# Designing a minibinder against a Leptotrombidium deliense terpene synthase

The target is a terpene synthase from the mite Leptotrombidium deliense, and the sequence used may cover only one domain. The binder is a helical miniprotein of 87 residues.

Target sequence: MSRVPSLGEFLEYRHYTSGVDPSFNLIEIARNIFIPDSVAANVIFQRFTYLTGNIVALVNDIYSYEKEKSAGQINNLVNVMKHEYNICEQKAINKATDLVNDEIKKLLVVERIMPTFEGEMNETVQKYVDGCKTWITGNHDWGFKSGRYKVHLVQMFNNI

Starting binder: DKKEIRKEIEELEEDMKKQYKEAFKNLFKLFKKQMKKIKKDAKNNGDKKKAKKELKKVKKAMKEAMGFLVEIYKEHVKYYKKKLKNV

Backbone model:
Amino acid sequence: MSRVPSLGEFLEYRHYTSGVDPSFNLIEIARNIFIPDSVAANVIFQRFTYLTGNIVALVNDIYSYEKEKSAGQINNLVNVMKHEYNICEQKAINKATDLVNDEIKKLLVVERIMPTFEGEMNETVQKYVDGCKTWITGNHDWGFKSGRYKVHLVQMFNNI
Amino acid sequence: DKKEIRKEIEELEEDMKKQYKEAFKNLFKLFKKQMKKIKKDAKNNGDKKKAKKELKKVKKAMKEAMGFLVEIYKEHVKYYKKKLKNV
């Protein structure tokens, strides 16, 4: 952490460093869901889960950037973008926003091609998907209301 | 021991590739259904100019969605490449 990572390095590890993985267990508990092994092994389901966590972490970086910068934290998407592209803060925020919007587009594709699972498994998967989407939109709404940056992520979130 | 772990990872990667092959087929099928519906509606109401515009929009959306699925697939392949390297 003494150096600003490249964008590629940052994105590779951000999912794991953000602490989002335990939150998926809380979604299962809070919504009384059990994900069967056959669903968990499905690659489209795996990618939906991965993209959800990725989006939440990166959106959090955008909305918390000013606070984290003030605290001396360099491991933030906006700061990584500034360094990677040698650009000003507002341009880095815009690039970070574009990246998040692309990740949301991927999520929507993945959701659209989610397999129809047999019997009660399909209802369970739909509840899980709805829980993930609620987490994404709730995280965005909180950050937007905080008012730190007037970044328009709204267009892609309207499609969730 | 290492041979067995590597073989298991390779089998998972091959199964993953089979699942993505089906996913690409399903994505294409969804867009084909959408285009077929647009053509059917145009036959019923006779507005072929509107249908042509809608078909062009759908084809553009299909190209974009297929591109995103390719990116998603490549990321997952990269994950398995790393996992094999660490065996």

The site is mainly helical. It combines the target's nonpolar Val43, Ile44, Val109 and Ile113 with its basic Arg47, Lys106 and Arg112, bordered by loops at Asn42 and Met114 to Thr116.

Nothing here is measured: the structures come from a prediction model, and its effects on binding are, presumably, reasonable guesses. Each design is compared with the incumbent, the best design up to that point.

## Helix 2 along the target's Lys105 to Ile113

With Leu69Ala, the design is expected to be a much weaker binder. The binder's Leu69 rests against the target's Ile113, whereas the alanine variant cannot be placed reliably on the target. A methyl group is probably too short to maintain this hydrophobic contact.

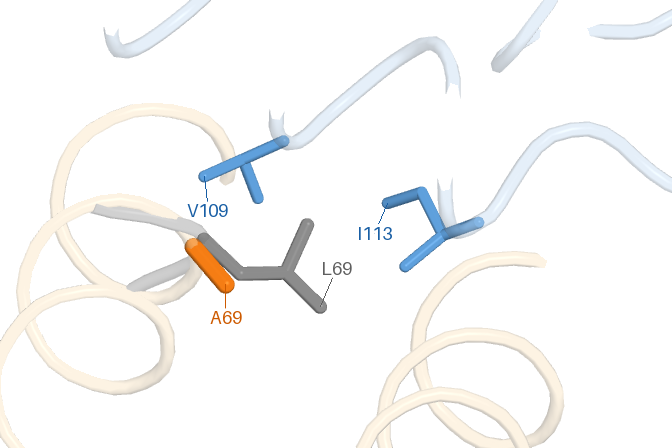
Leu69Ala near the target's Val109 and Ile113, with the old side chain gray, the new one orange and target residues blue. Only one of the repeated predictions is pictured each time, with dashes for its possible hydrogen bonds; some don't hold up in repeat predictions, and the text doesn't count them.

Glu64Asn is also expected to give a much weaker binder. The binder's Glu64 forms a salt bridge with the target's Lys105, and with the shorter, neutral asparagine the model finds no convincing complex. Lost charge pairing may contribute, as may asparagine's poorer fit in a helix.

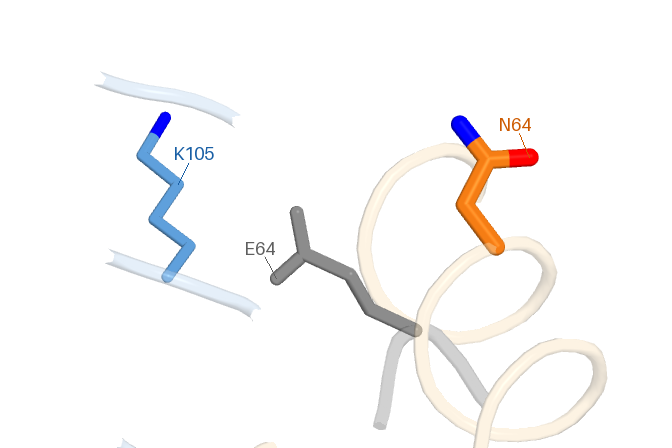
Glu64Asn beside the target's Lys105.

A much weaker binder is likewise expected from Glu75Tyr. The binder's Glu75 pairs with the target's Lys106, although it also lies near the like-charged Glu103. Tyrosine leaves the binding mode uncertain, which suggests that the salt bridge outweighs the repulsion or that the ring fits poorly.

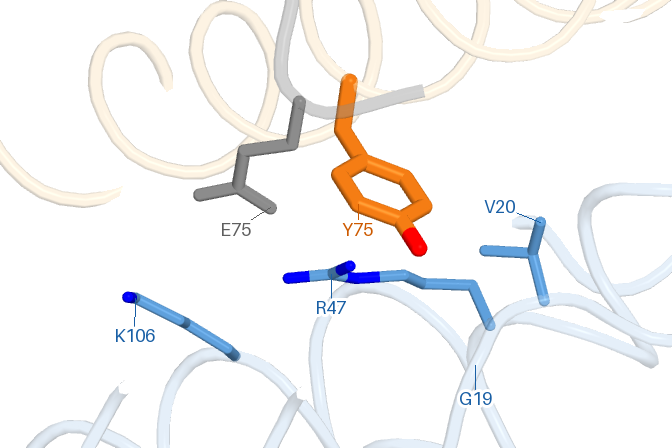
Glu75Tyr with the target's Gly19, Val20, Arg47 and Lys106.

## Helix 1 and the loops bordering the site

The Asn26Lys design is expected to be a stronger binder and becomes the incumbent. The binder's Asn26 has no persistent contact with the target, but lysine lies along the target's Ile113 and hydrogen-bonds to the backbone of Met114. Its length seems to serve twice, covering a nonpolar residue with its carbon chain and bringing its amine to the loop. The binder's Tyr20 also gains a contact with the target's Ile44.

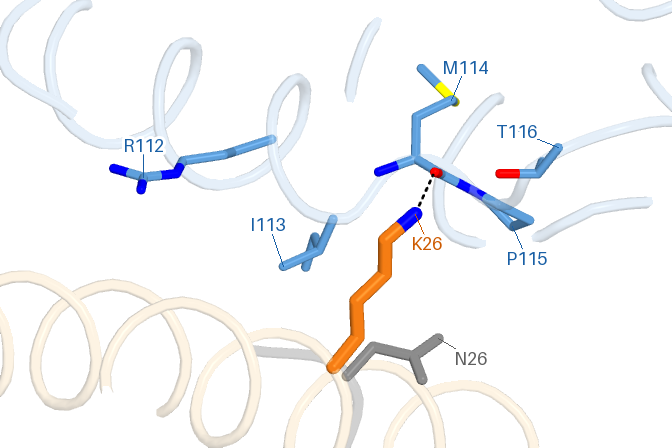
Asn26Lys beside the target's Arg112 to Thr116.

Gln19Arg, made on this new incumbent, is expected to yield a much weaker binder. The binder's Gln19 touches the target's Val43 and hydrogen-bonds to its backbone and to Asn42. Arginine keeps the nonpolar contact but neither bond. The binder's Tyr20 and Ala23 also part from the target's Val43 and Ile44, respectively, and a new contact between binder Gln34 and target Ile160 apparently cannot compensate.

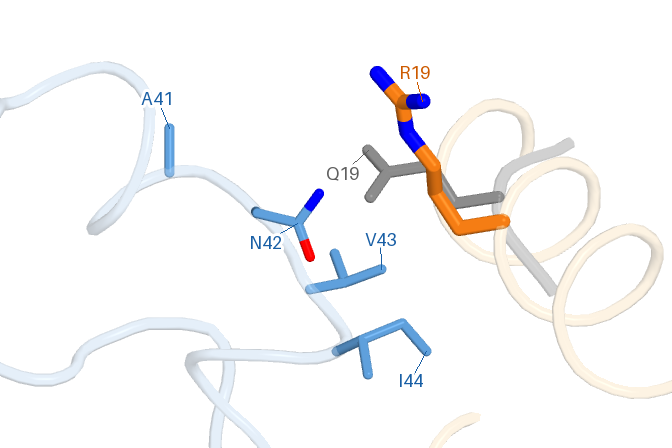
Gln19Arg beside the target's Ala41 to Ile44.

For Tyr20Glu, the expectation is again a much weaker binder. The binder's Tyr20 covers the target's Val43 and Ile44, while the glutamate variant has no dependable placement. A carboxylate is presumably a poor substitute for a ring against these nonpolar side chains.

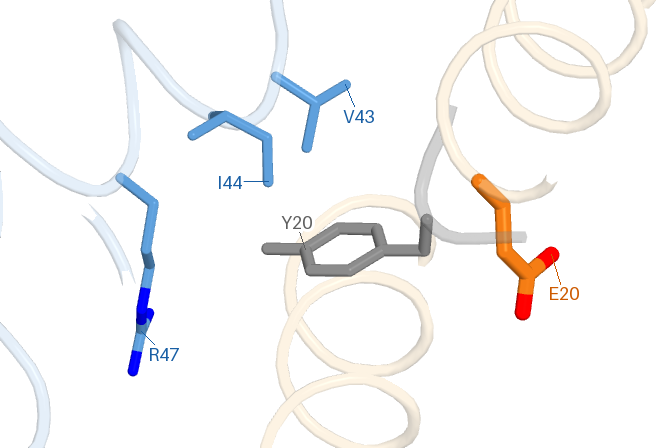
Tyr20Glu with the target's Val43, Ile44 and Arg47.

## The middle and far end of helix 2

Leu69Glu is expected to make a much weaker binder. In place of leucine's contact with the target's Ile113, the model offers no well-defined interface. Glutamate is close to leucine in size, so the likely cost is a charge in a hydrophobic setting.

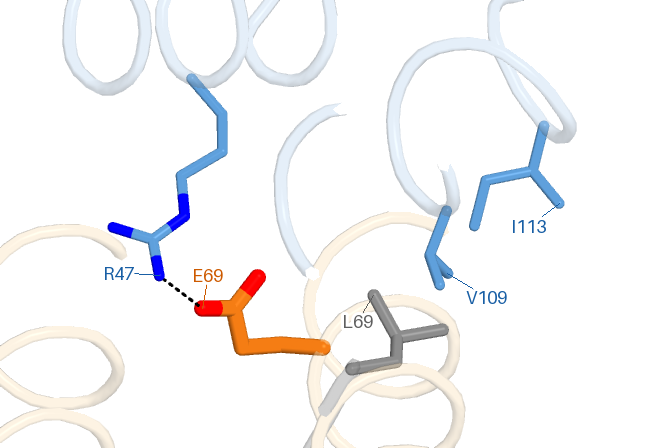
Leu69Glu with the target's Arg47, Val109 and Ile113.

Lys82Asn leaves predicted binding about the same, and the incumbent stays. The binder's Lys82 leans on the target's Glu12 and forms a salt bridge with it, while asparagine only grazes that residue. This peripheral pair seems to add little, perhaps because water competes for both charges.

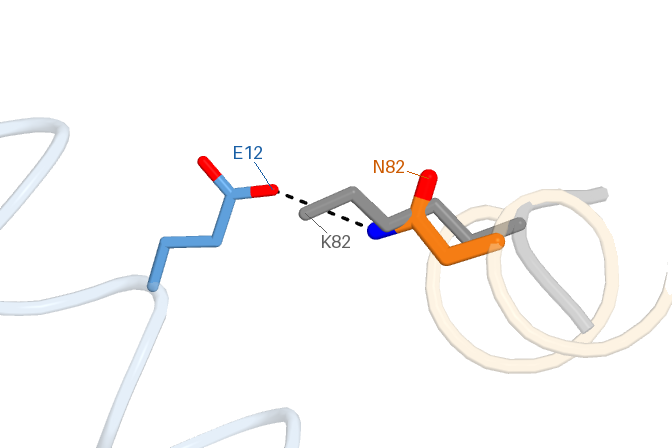
Lys82Asn beside the target's Glu12.

The Leu69Phe design is expected to bind about as well as the incumbent and is not retained. Phenylalanine preserves the contact with the target's Ile113, and the binder's Ile72 gains one with the target's Val109. Together with the alanine and glutamate results, this suggests that position 69 needs nonpolar bulk but accepts more than one shape.

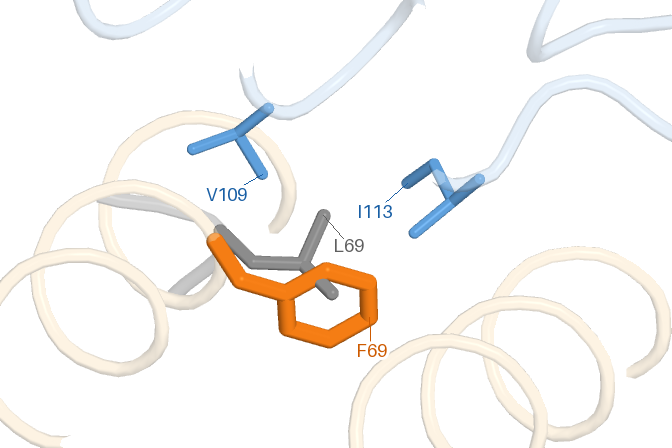
Leu69Phe with the target's Val109 and Ile113.

No real change in binding is expected from Lys82Tyr, which is also set aside. Tyrosine gives up the salt bridge to the target's Glu12 and settles against the target's Tyr16. Both substitutions thus point to a tolerant position.

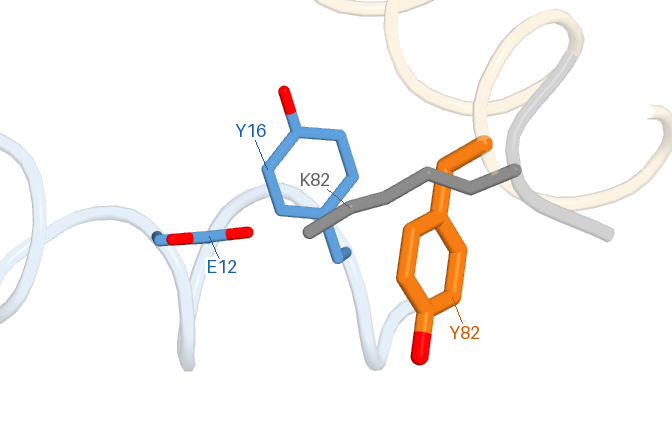
Lys82Tyr with the target's Glu12 and Tyr16.

## Helix 1 against the target's Asn42, Val43 and Ile44

Gln19Trp is expected to produce a much weaker binder. Glutamine's hydrogen bonds to the target's Asn42 and Val43 backbone give way to an unresolved binding mode. The bulky indole probably cannot reproduce the amide's geometry.

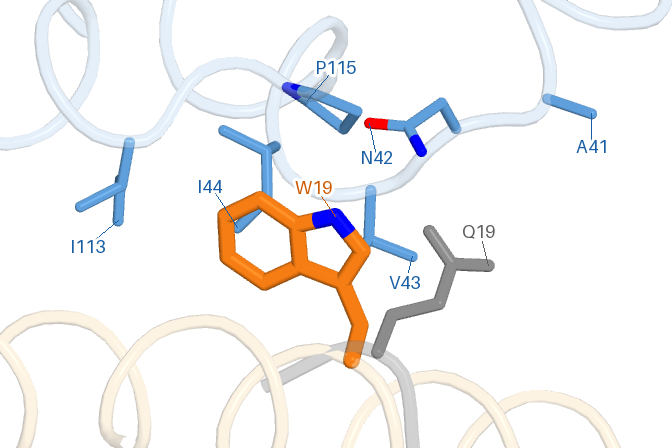
Gln19Trp, laid onto the earlier design's pose, with the target's Ala41 to Ile44, Ile113 and Pro115.

With Met16Phe, too, a much weaker binder is expected. Both side chains touch the target's Val43. Elsewhere, the binder's Phe68 loses contact with the target's Asp102, and the binder's Glu75 moves away from the target's Glu103. These changes do not readily explain so large a drop, though a rigid ring may fit less well than flexible methionine.

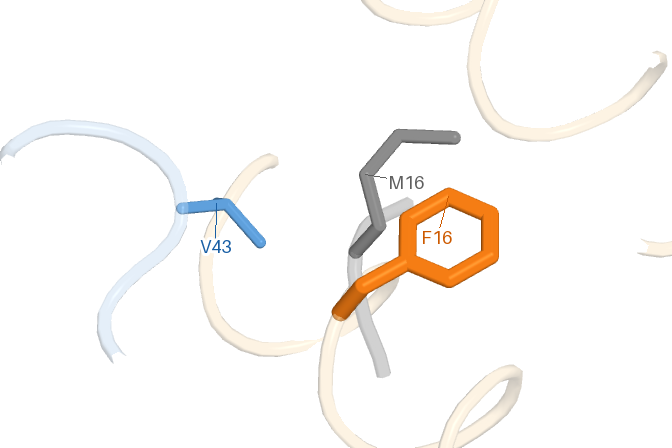
Met16Phe beside the target's Val43.

The Ala23Thr design is expected to be a much weaker binder. In the incumbent, the binder's Ala23 nestles against the target's Ile44 and Ile113, but the threonine variant docks with little certainty. Its branching or its hydroxyl could disturb this close nonpolar fit.

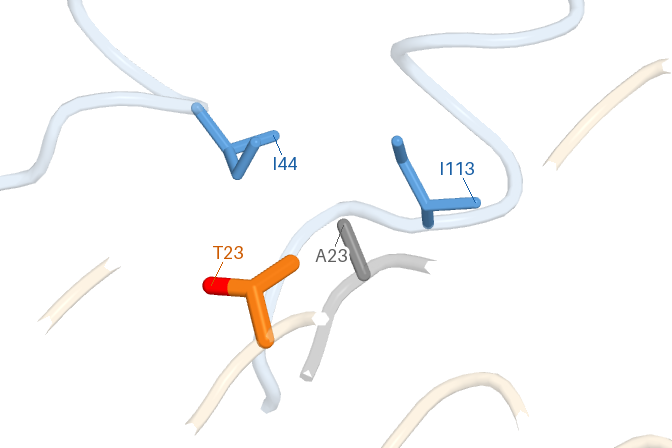
Ala23Thr with the target's Ile44 and Ile113.

Gln19Leu also gives a design expected to be a much weaker binder. Leucine cannot make glutamine's side-chain hydrogen bonds to the target's Asn42 and Val43, and no reliable complex emerges. Since a similarly sized residue fares poorly alongside arginine and tryptophan, the amide itself appears to matter.

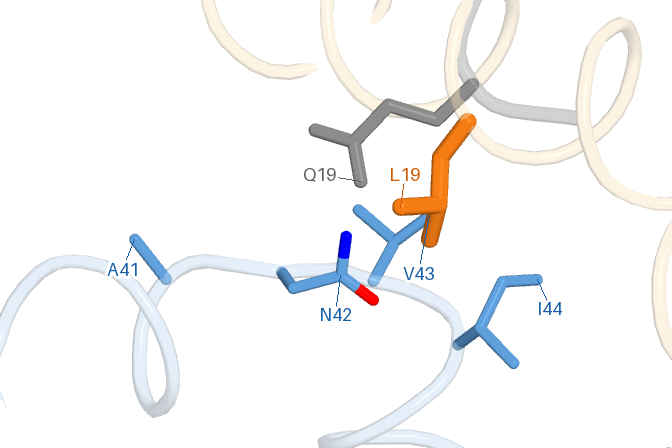
Gln19Leu, laid onto the earlier design's pose, beside the target's Ala41 to Ile44.

Ala23Ser is expected to result in a much weaker binder. Alanine's fit against the target's Ile44 and Ile113 is again replaced by an uncertain placement. Serine is unbranched, so the better suspects are what it shares with threonine: a hydroxyl facing nonpolar residues and a lower helix propensity.

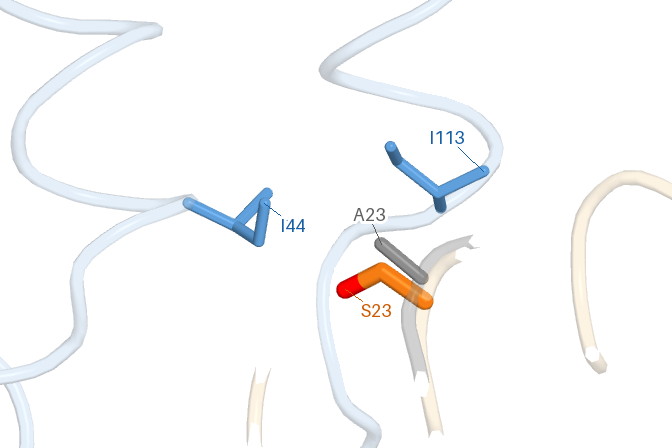
Ala23Ser with the target's Ile44 and Ile113.

## Around the target's Arg47 and Arg112

His76Tyr is expected to make a weaker binder. In the incumbent, the binder's His76 touches the target's Val43 and hydrogen-bonds to Arg47. Tyrosine keeps Val43, reaches the target's Val20, and bonds instead to Gln46 and the Gly19 backbone. The binder changes position, bringing its Ala65 and Tyr79 against the target's Val109 and Val20, respectively. However, its Gln19, Glu64 and Phe68 lose their respective links to the target's Asn42, Lys105 and Asp102. The new contacts apparently do not repay the losses.

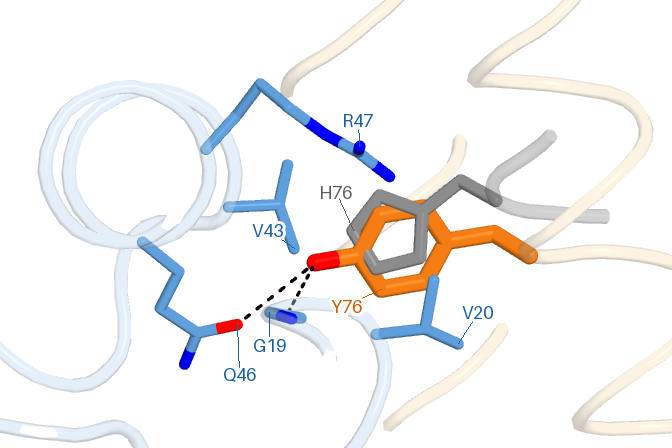
His76Tyr with the target's Gly19, Val20, Val43, Gln46 and Arg47.

Phe68Tyr is expected to make a stronger binder, and it joins Lys26 in the incumbent. The binder's Phe68 lies against the target's Asp102, Lys105 and Lys106. Tyrosine keeps only Lys106 of these but hydrogen-bonds to the target's Arg47, a bond that plausibly drives the gain.

The binder reseats here too, and its Ala65 meets the target's Val109. Binder Tyr20 leaves target Ile44, binder Glu71 stops resting on target Lys106, and binder Glu64 loses its salt bridge to target Lys105. That bridge is therefore dispensable in this arrangement, despite the Glu64Asn result.

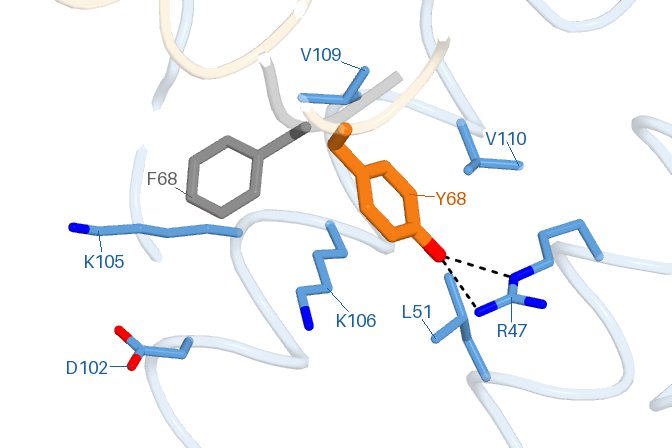
Phe68Tyr with the target's Arg47, Leu51, Asp102, Lys105, Lys106, Val109 and Val110.

Leu30Ile is expected to be neither a stronger nor a weaker binder, so the incumbent stands. Both isomers rest against the target's Arg112, and the position of the branch seems unimportant.

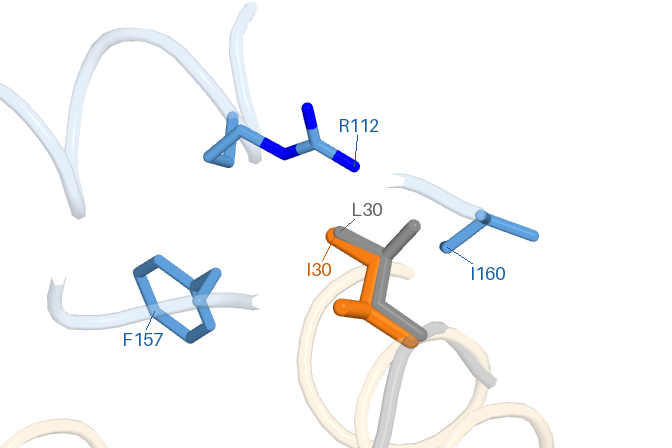
Leu30Ile with the target's Arg112, Phe157 and Ile160.

## The complete interface

The best design carries Asn26Lys and Phe68Tyr. It is expected to be a much stronger binder than the starting design, and its interface is predicted with confidence.

Final binder: DKKEIRKEIEELEEDMKKQYKEAFKKLFKLFKKQMKKIKKDAKNNGDKKKAKKELKKVKKAMKEAMGYLVEIYKEHVKYYKKKLKNV

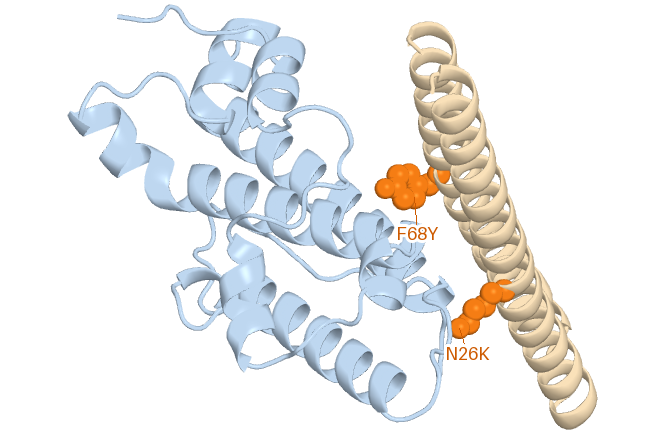
The final complex, with the target pale blue, the binder pale orange and the side chains that differ from the start as orange spheres.

## What the target wants from a binder

The predictions favor close nonpolar cover of the target's Val43, Ile44 and Ile113. On the binder, that means flexible methionine at 16, an aromatic ring at 20, alanine at 23 and a large hydrophobe, leucine or phenylalanine, at 69. The binder's Leu27 also covers Ile113 but is untested.

Around this patch they favor well-placed polar groups. The binder's Gln19 bonds to the target's Asn42 and Val43 backbone, and its Lys26 reaches the target's Met114 backbone. In the final design, the target's Arg47 takes a hydrogen bond from the binder's Tyr68 and a salt bridge from its Glu75. Binder position 82 is permissive, and position 30 accepts leucine or isoleucine.

The predictions disfavor glutamate at binder positions 20 and 69, alanine at 69, hydroxyl groups at 23, and any tested replacement of Gln19. They also disfavor larger rings at 16, 75 and 76 and asparagine at 64, although these were tried only before Tyr68 repositioned the binder.